The target was a DUF493 domain-containing protein from Helicobacter.

Target sequence: MENKNEIQYPCSWHYRIIGNSKNELIEAAFEIIEKEFIHTLGKESSGGKYHSINLEIDVETKEERDKIFADLQKDSRIKFVL

Starting nanobody, numbered sequentially rather than by an antibody scheme: QVQLQESGGGLVQPGGSLRLSCAASGFISDIKEENWVRQAPEKGLEWVSAIDAKTGEKYYKDSVKGRFTVSRDNAKNTLYLQMNSLKPEDAAQYYCAKYAKEDGRIKAYRGQGTQVTVSS

The predicted pose of the binder on its target:
Amino acid sequence: MENKNEIQYPCSWHYRIIGNSKNELIEAAFEIIEKEFIHTLGKESSGGKYHSINLEIDVETKEERDKIFADLQKDSRIKFVL
Amino acid sequence: QVQLQESGGGLVQPGGSLRLSCAASGFISDIKEENWVRQAPEKGLEWVSAIDAKTGEKYYKDSVKGRFTVSRDNAKNTLYLQMNSLKPEDAAQYYCAKYAKEDGRIKAYRGQGTQVTVSS
């Protein structure tokens, strides 16, 4: 029986990482993500204090998707992961 | 099949300068960003700099900021990295890497690299 809203893998997954420095966010992403990904500038939050970088990654499994999320959350250069 | 070719590496003294080039053999549609990465002996691949293909926004690893400048010449389809005030820790094989979305998947293009050696 197929679950409603089941995600089929592999798929393209998106994360948004937020922090004080665009450069640190990109550097952190390259250190954490062990495969190719696309990084693009996101919109600044109000006041310009926070910057966001959109990450697009082809993930093979839910386990990979969730591990990347967790690893991004652990890095002190990344304040929020969405 | 598009190929990337890095050039401009060499041997320099600390404090010296080099300009790296990355020429593409053809057009790559839907390029999102273009990166310089490097690898020193017995180390992993390290991100150095990037330029956003759409906006031209430039990004630098903290340790090279102010010393390195990434740029692009669209007419020559060539990505550059100007490296000034070179330090021994900058010695590495340098690669350009370009990423595109093709048929819903990420396609990566990378060249053979060019060697930068910094020695006194």

All structures and binding effects were predictions from computer-modelled interfaces, not measurements.

## Trial 1

Changing the binder's Glu57 to His, in CDR2, reduced predicted binding. Glutamate had formed a salt bridge with target Lys22, whereas histidine only grazed target Leu41. Losing the charge pair was the likely cost, and the starting design remained the parent sequence.

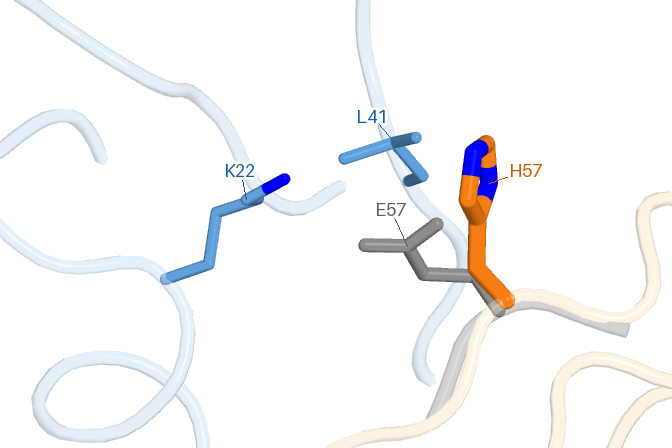
Glu57 to His near target Lys22 and Leu41, with the old side chain gray, the new one orange and target residues blue. Throughout, dashed lines are the polar contacts of just the one model drawn; the text follows the consensus of the predictions, so the two can differ.

## Trial 2

The CDR3 edit Ile106 to Tyr was predicted to destabilize the complex greatly. Isoleucine had rested against target Phe37, Ile38, Ile57 and Asp58, with its backbone hydrogen-bonded to Asp58. The variant could not be placed reliably on the target, suggesting that the aromatic ring was too bulky for this site.

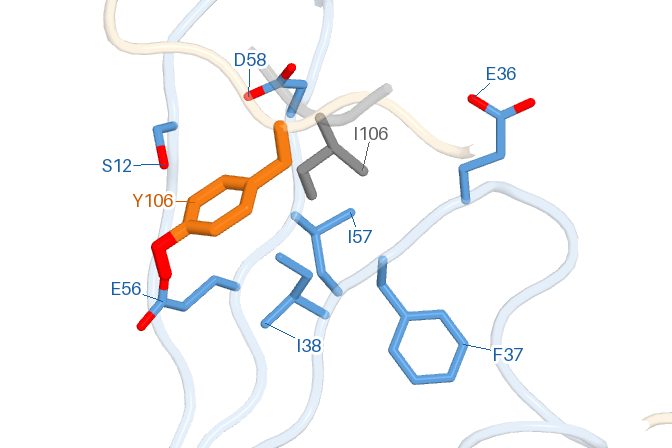
Ile106 to Tyr beside target Phe37, Ile38, Ile57 and Asp58.

## Trial 3

Lys32 to Arg and Asn35 to Asp in CDR1, together with Ala50 to Asp in CDR2, reduced predicted binding. Arg32 preserved the contact with target Ile38. Position 35 lost its hydrogen bond to target His39, although Asp50 formed one where alanine had hardly reached. Elsewhere, some packing was lost and binder Asp62 approached the similarly charged target Glu24. No single edit could be blamed.

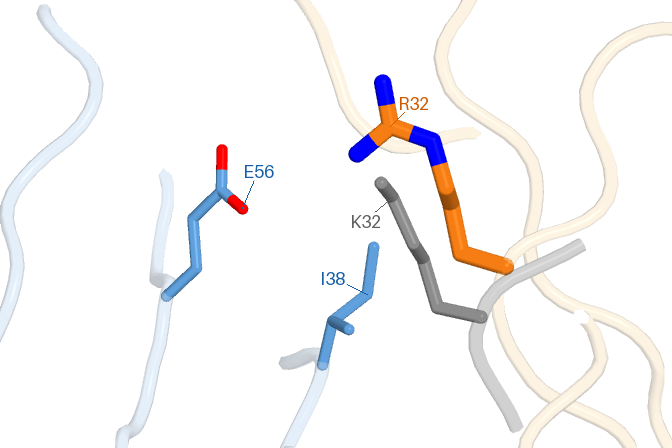
Lys32 to Arg with target Ile38 and Glu56.

## Trial 4

Lys32 to Val and Glu33 to Leu in CDR1 were combined with Ile106 to Glu in CDR3, and predicted binding fell sharply. No dependable model of the complex emerged. All the original residues had touched target Ile38, and Glu33 had also hydrogen-bonded to the backbone of target His39. A charge in the largely nonpolar site around position 106, near target Asp58, may have contributed.

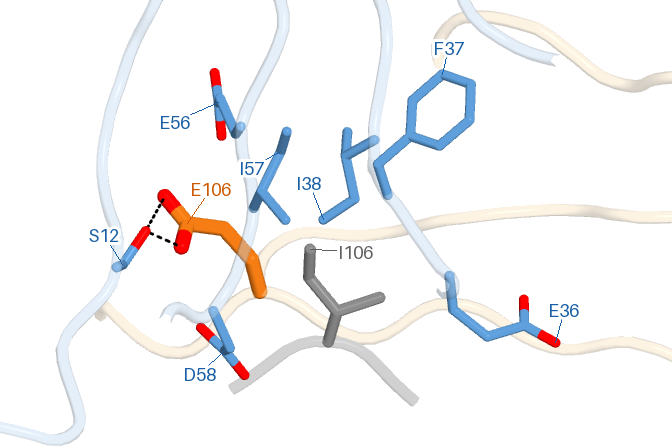
Ile106 to Glu near target Phe37, Ile38, Glu56 and Asp58.

## Trial 5

Glu33 to Ala in CDR1, with Ile106 to Val and Ala108 to Val in CDR3, greatly improved predicted binding. Ala33 still lay against target His39 but gave up glutamate's hydrogen bond and its contact with target Ile38. Val106 kept the backbone hydrogen bond to target Asp58 while exchanging contact with target Ile57 for Glu36, which position 108 continued to touch.

Elsewhere, binder Lys32 and Asn35 gained packing against target Thr40 and His39, respectively, and binder Asp52 formed a hydrogen bond to the backbone of target Leu41. Smaller side chains at 33 and 106 may have let the loops settle more closely, though the edits' contributions could not be separated. This variant became the parent sequence.

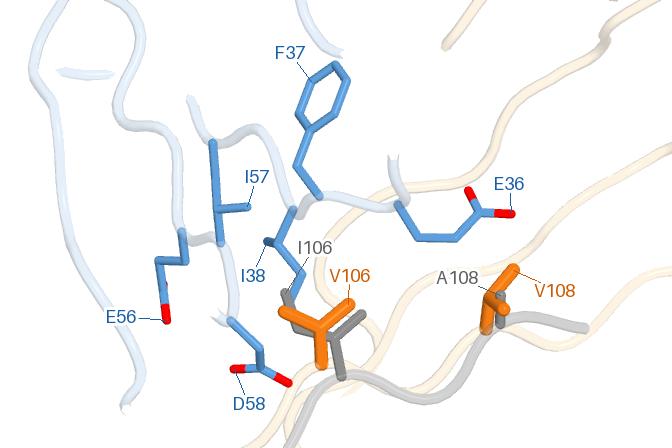
Ile106 to Val and Ala108 to Val beside target Glu36, Phe37, Ile38 and Asp58.

## Trial 6

With Asn35 changed to Leu in CDR1, predicted binding was greatly reduced. Asparagine had contacted target Phe30 and His39 and hydrogen-bonded to the latter. The variant found no convincing binding position, perhaps because leucine offered similar size without the hydrogen-bonding amide.

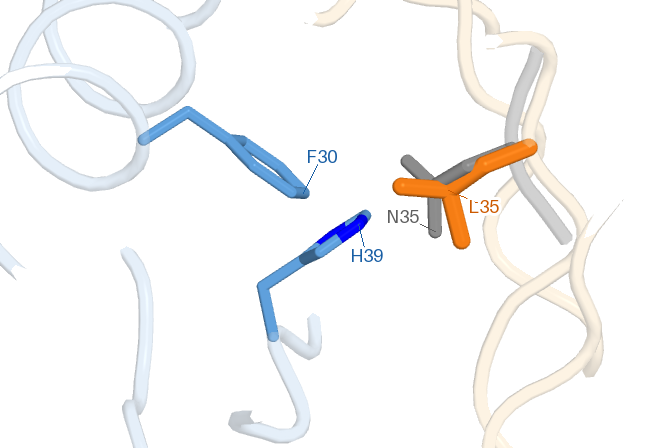
Asn35 to Leu, overlaid on the parent's pose, with target Phe30 and His39.

## Trial 7

Glu57 to Ala in CDR2, plus Gly104 to Glu and Val106 to Glu in CDR3, was predicted to destabilize the complex severely. The new contacts could not be modelled with confidence. Alanine could not retain the salt bridge to target Lys22, and both glutamates replaced residues near target Asp58, so lost attraction and added repulsion were both plausible causes.

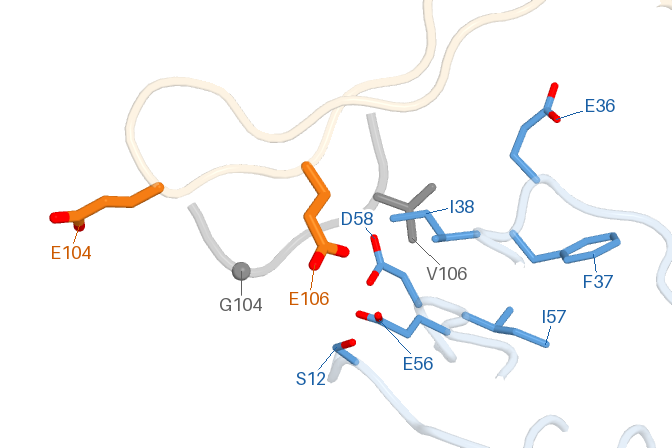
Val106 to Glu and Gly104 to Glu, overlaid on the parent's pose, near target Ser12, Glu56 and Asp58.

## Trial 8

Thr55 to Gly in CDR2, with Val106 to Leu and Val108 to Ala in CDR3, strongly reduced predicted binding. Gly55 lost threonine's contact with target Leu41, and binder Asp52 lost its hydrogen bond there. Leu106 still met target Glu36, Phe37 and Ile38 but no longer touched or bonded to Asp58, while Ala108 stayed against Glu36. Both loops thus appeared to lose an anchor.

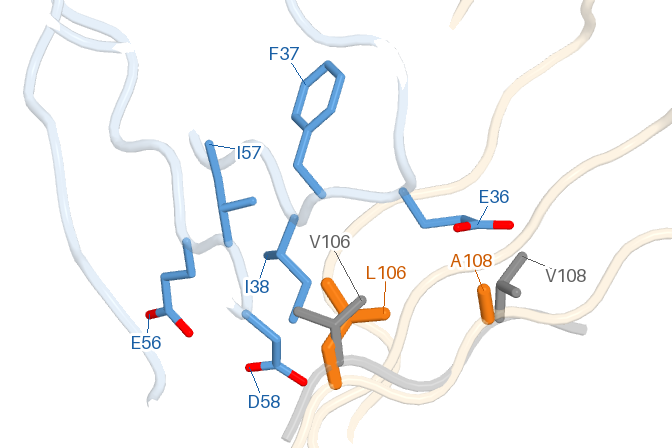
Val106 to Leu and Val108 to Ala with target Glu36, Phe37, Ile38 and Asp58.

## Trial 9

Changing Arg105 to Val in CDR3 caused a large drop in predicted binding. Arginine had leaned against target Asp58, whereas the variant had no trustworthy placement. A short, branched, nonpolar side chain may have suited this acidic neighbour poorly, although that contact alone did not explain the size of the effect.

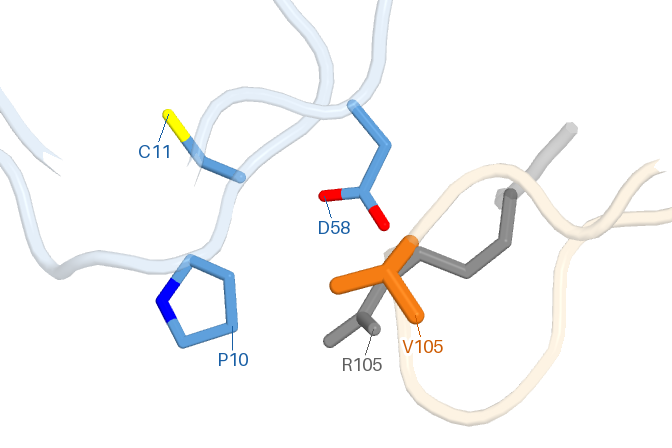
Arg105 to Val near target Pro10, Cys11 and Asp58.

## Trial 10

At the same position, Arg105 to Gly reduced predicted binding. Glycine scarcely reached target Asp58, and binder Asn35 lost packing against target His39, though binder Lys101 gained a hydrogen bond to target Ser12. The result suggested that a long, positive side chain was useful here, but that having none was less disruptive than valine.

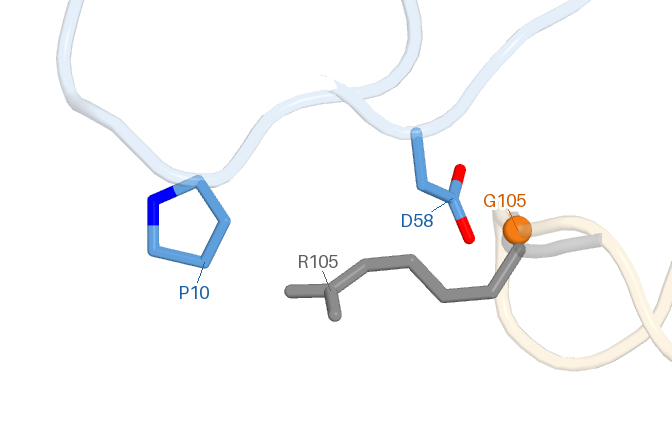
Arg105 to Gly with target Pro10 and Asp58.

## Trial 11

The adjacent CDR3 edits Gly104 to Asn, Arg105 to Asn and Val106 to Phe were predicted to destabilize the complex greatly. This stretch had run past target Asp58, but the variant's arrangement was uncertain. Phenylalanine may have crowded its site, as proposed for tyrosine, although removing arginine or the flexible glycine could also have mattered.

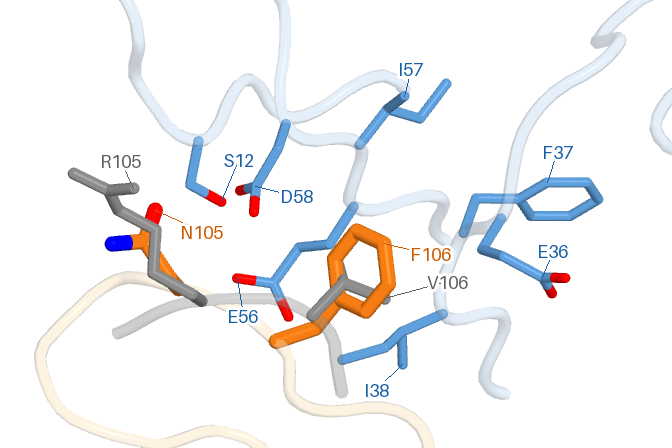
Val106 to Phe and Arg105 to Asn near target Phe37, Ile38 and Asp58.

## Trial 12

Asp52 to Asn in CDR2 sharply reduced predicted binding. The hydrogen bond to the backbone of target Leu41 gave way to a glancing contact. Binder Thr55 also lost its packing on Leu41, as did binder Val106 on target Glu36 and Phe37. Despite its similar shape, the neutral amide was probably a poorer hydrogen-bond acceptor than the carboxylate.

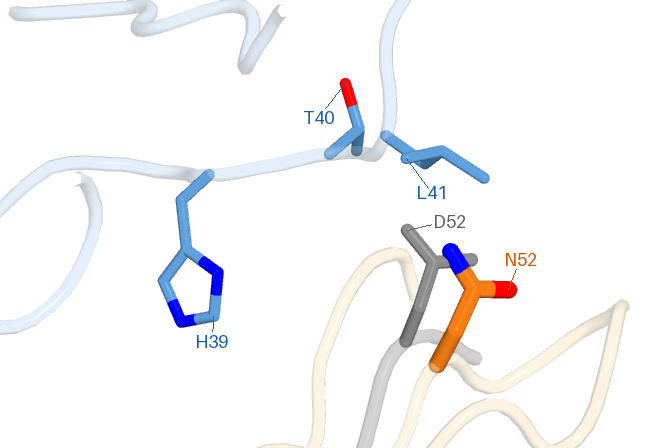
Asp52 to Asn beside target His39, Thr40 and Leu41.

## Trial 13

When Glu57 to Leu in CDR2 accompanied Val106 to Pro and Val108 to Leu in CDR3, predicted binding was much reduced. No reliable pose was available to separate the causes. Leu57 removed the charge that had paired with target Lys22, proline removed a backbone NH where the main chain had bonded to target Asp58, and Leu108 added bulk beside target Glu36.

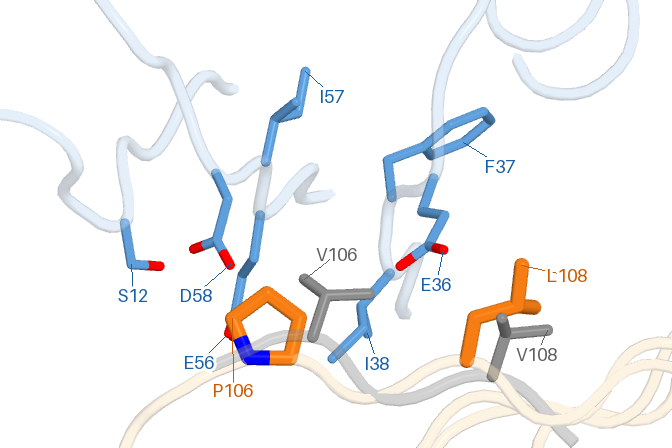
Val106 to Pro and Val108 to Leu with target Glu36, Phe37, Ile38 and Asp58.

## Trial 14

Tyr99 to Glu in CDR3 left predicted binding essentially unchanged. Tyrosine had hydrogen-bonded to target Glu36 and lain against Glu36 and Phe37. Glutamate instead contacted target Ile38 and His39, bonding to the His39 backbone. Any benefit may have been offset elsewhere, as binder Glu46 and Asp62 approached the like charges of target Glu27 and Glu24. The parent sequence was retained.

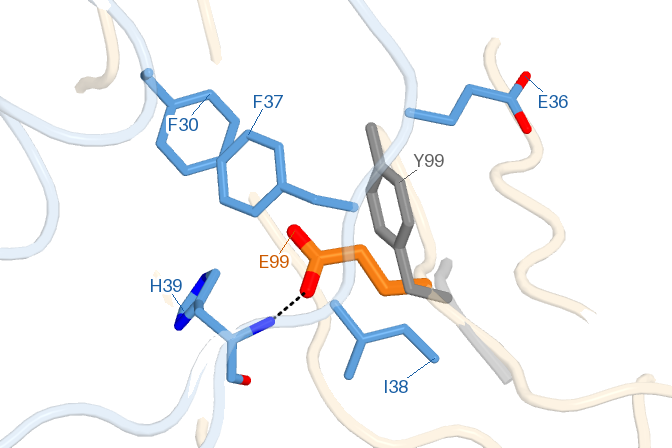
Tyr99 to Glu among target Glu36, Phe37, Ile38 and His39.

## Trial 15

The CDR2 edit Asp52 to Leu was predicted to be strongly destabilizing. Leucine lay along target His39, Thr40 and Leu41 but lacked the hydrogen bond to the Leu41 backbone, and binder Thr55 again lost its contact there. Extra nonpolar packing apparently could not replace aspartate's polar interaction.

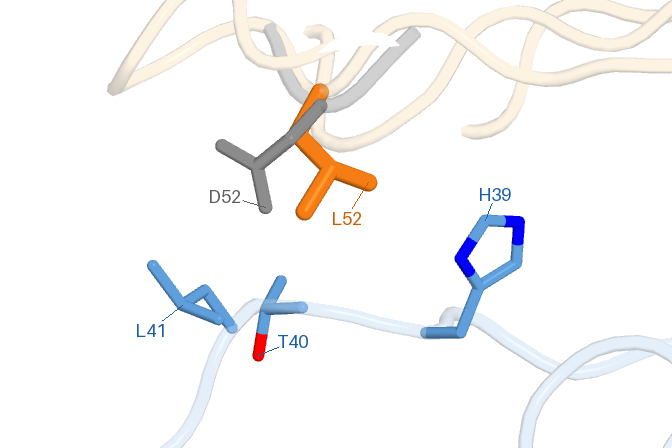
Asp52 to Leu beside target His39, Thr40 and Leu41.

## Trial 16

Lys32 to Gln, Glu57 to Tyr and Gly104 to Met, one edit in each CDR, reduced predicted binding. Gln32 preserved contact with target Ile38 and Thr40, and Met104 only brushed target Ser12. Tyr57 replaced the salt bridge with packing against target Lys22 and Leu41. The missing charge pair was a plausible cause, as in trial 1, but contacts elsewhere also shifted.

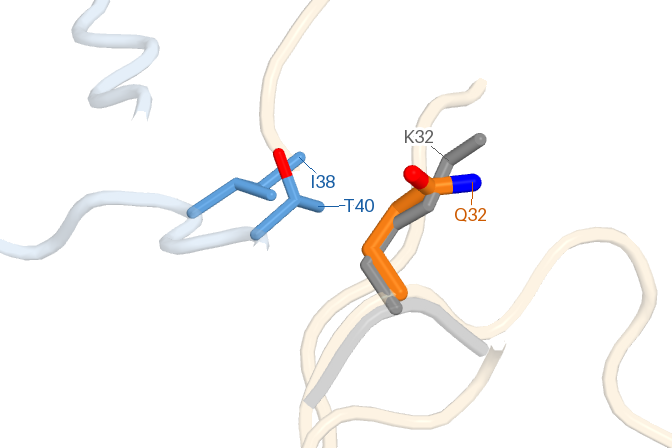
Lys32 to Gln with target Ile38 and Thr40.

## Trial 17

Changing Tyr99 to Gln in CDR3 improved predicted binding. In place of tyrosine's hydrogen bond to target Glu36, glutamine bonded to the backbones of target Phe37 and His39 and to the His39 side chain, while packing against Phe37 and Ile38. An amide's ability to both donate and accept hydrogen bonds probably explained its advantage over glutamate.

The binder's framework residues Val37 and Trp47 also gained contacts with target Phe30 and Asn23, respectively, although a salt bridge from binder Arg110 to target Glu36 was lost. This variant became the parent sequence.

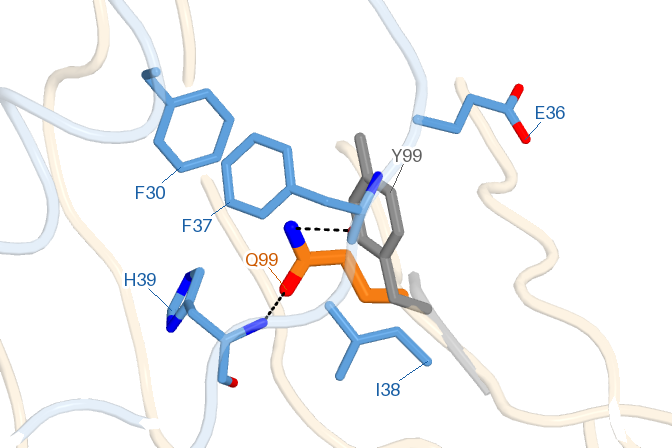
Tyr99 to Gln among target Phe30, Glu36, Phe37, Ile38 and His39.

## Trial 18

After the CDR3 edit Arg105 to Lys, predicted binding was about the same. Lysine made only slight contact with target Asp58, where arginine had packed. Taken with the valine and glycine results, this suggested that length and positive charge mattered more than close packing. The edit was not carried forward.

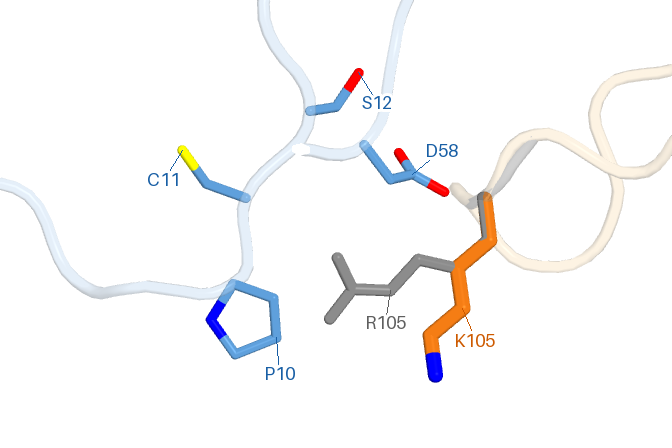
Arg105 to Lys near target Pro10, Cys11, Ser12 and Asp58.

## What the predictions favored

The best design came from trial 17 and carried Glu33 to Ala, Tyr99 to Gln, Ile106 to Val and Ala108 to Val. Its interface was modelled with confidence, and its predicted binding was greatly improved over the start.

Final sequence: QVQLQESGGGLVQPGGSLRLSCAASGFISDIKAENWVRQAPEKGLEWVSAIDAKTGEKYYKDSVKGRFTVSRDNAKNTLYLQMNSLKPEDAAQYYCAKQAKEDGRVKVYRGQGTQVTVSS

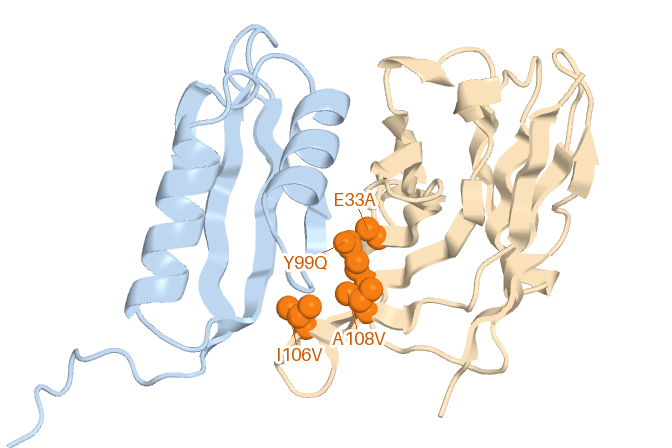
The final complex, with the target pale blue, the binder pale orange and side chains that differ from the start as orange spheres.

The predictions favored precise polar contacts along the target segment from Phe37 to Leu41: amides at binder positions 35 and 99, and aspartate at 52. Small nonpolar residues at 33 and 108 accompanied these, though neither was tested alone. Position 106 appeared to suit a compact, β-branched hydrophobic residue, with its backbone bonded to target Asp58. Glutamate at 57 complemented target Lys22, and either arginine or lysine served at 105. Binder Trp47, Tyr59 and Lys61 engaged the target helix, and binder Lys101 paired with target Glu56, but these were never varied.

The predictions disfavored tyrosine at 106, leucine at 35, valine or glycine at 105, and removal of the negative charge at 52 or 57. Glutamate, leucine, phenylalanine and proline at 106 also looked worth avoiding, although that evidence came only from combined edits.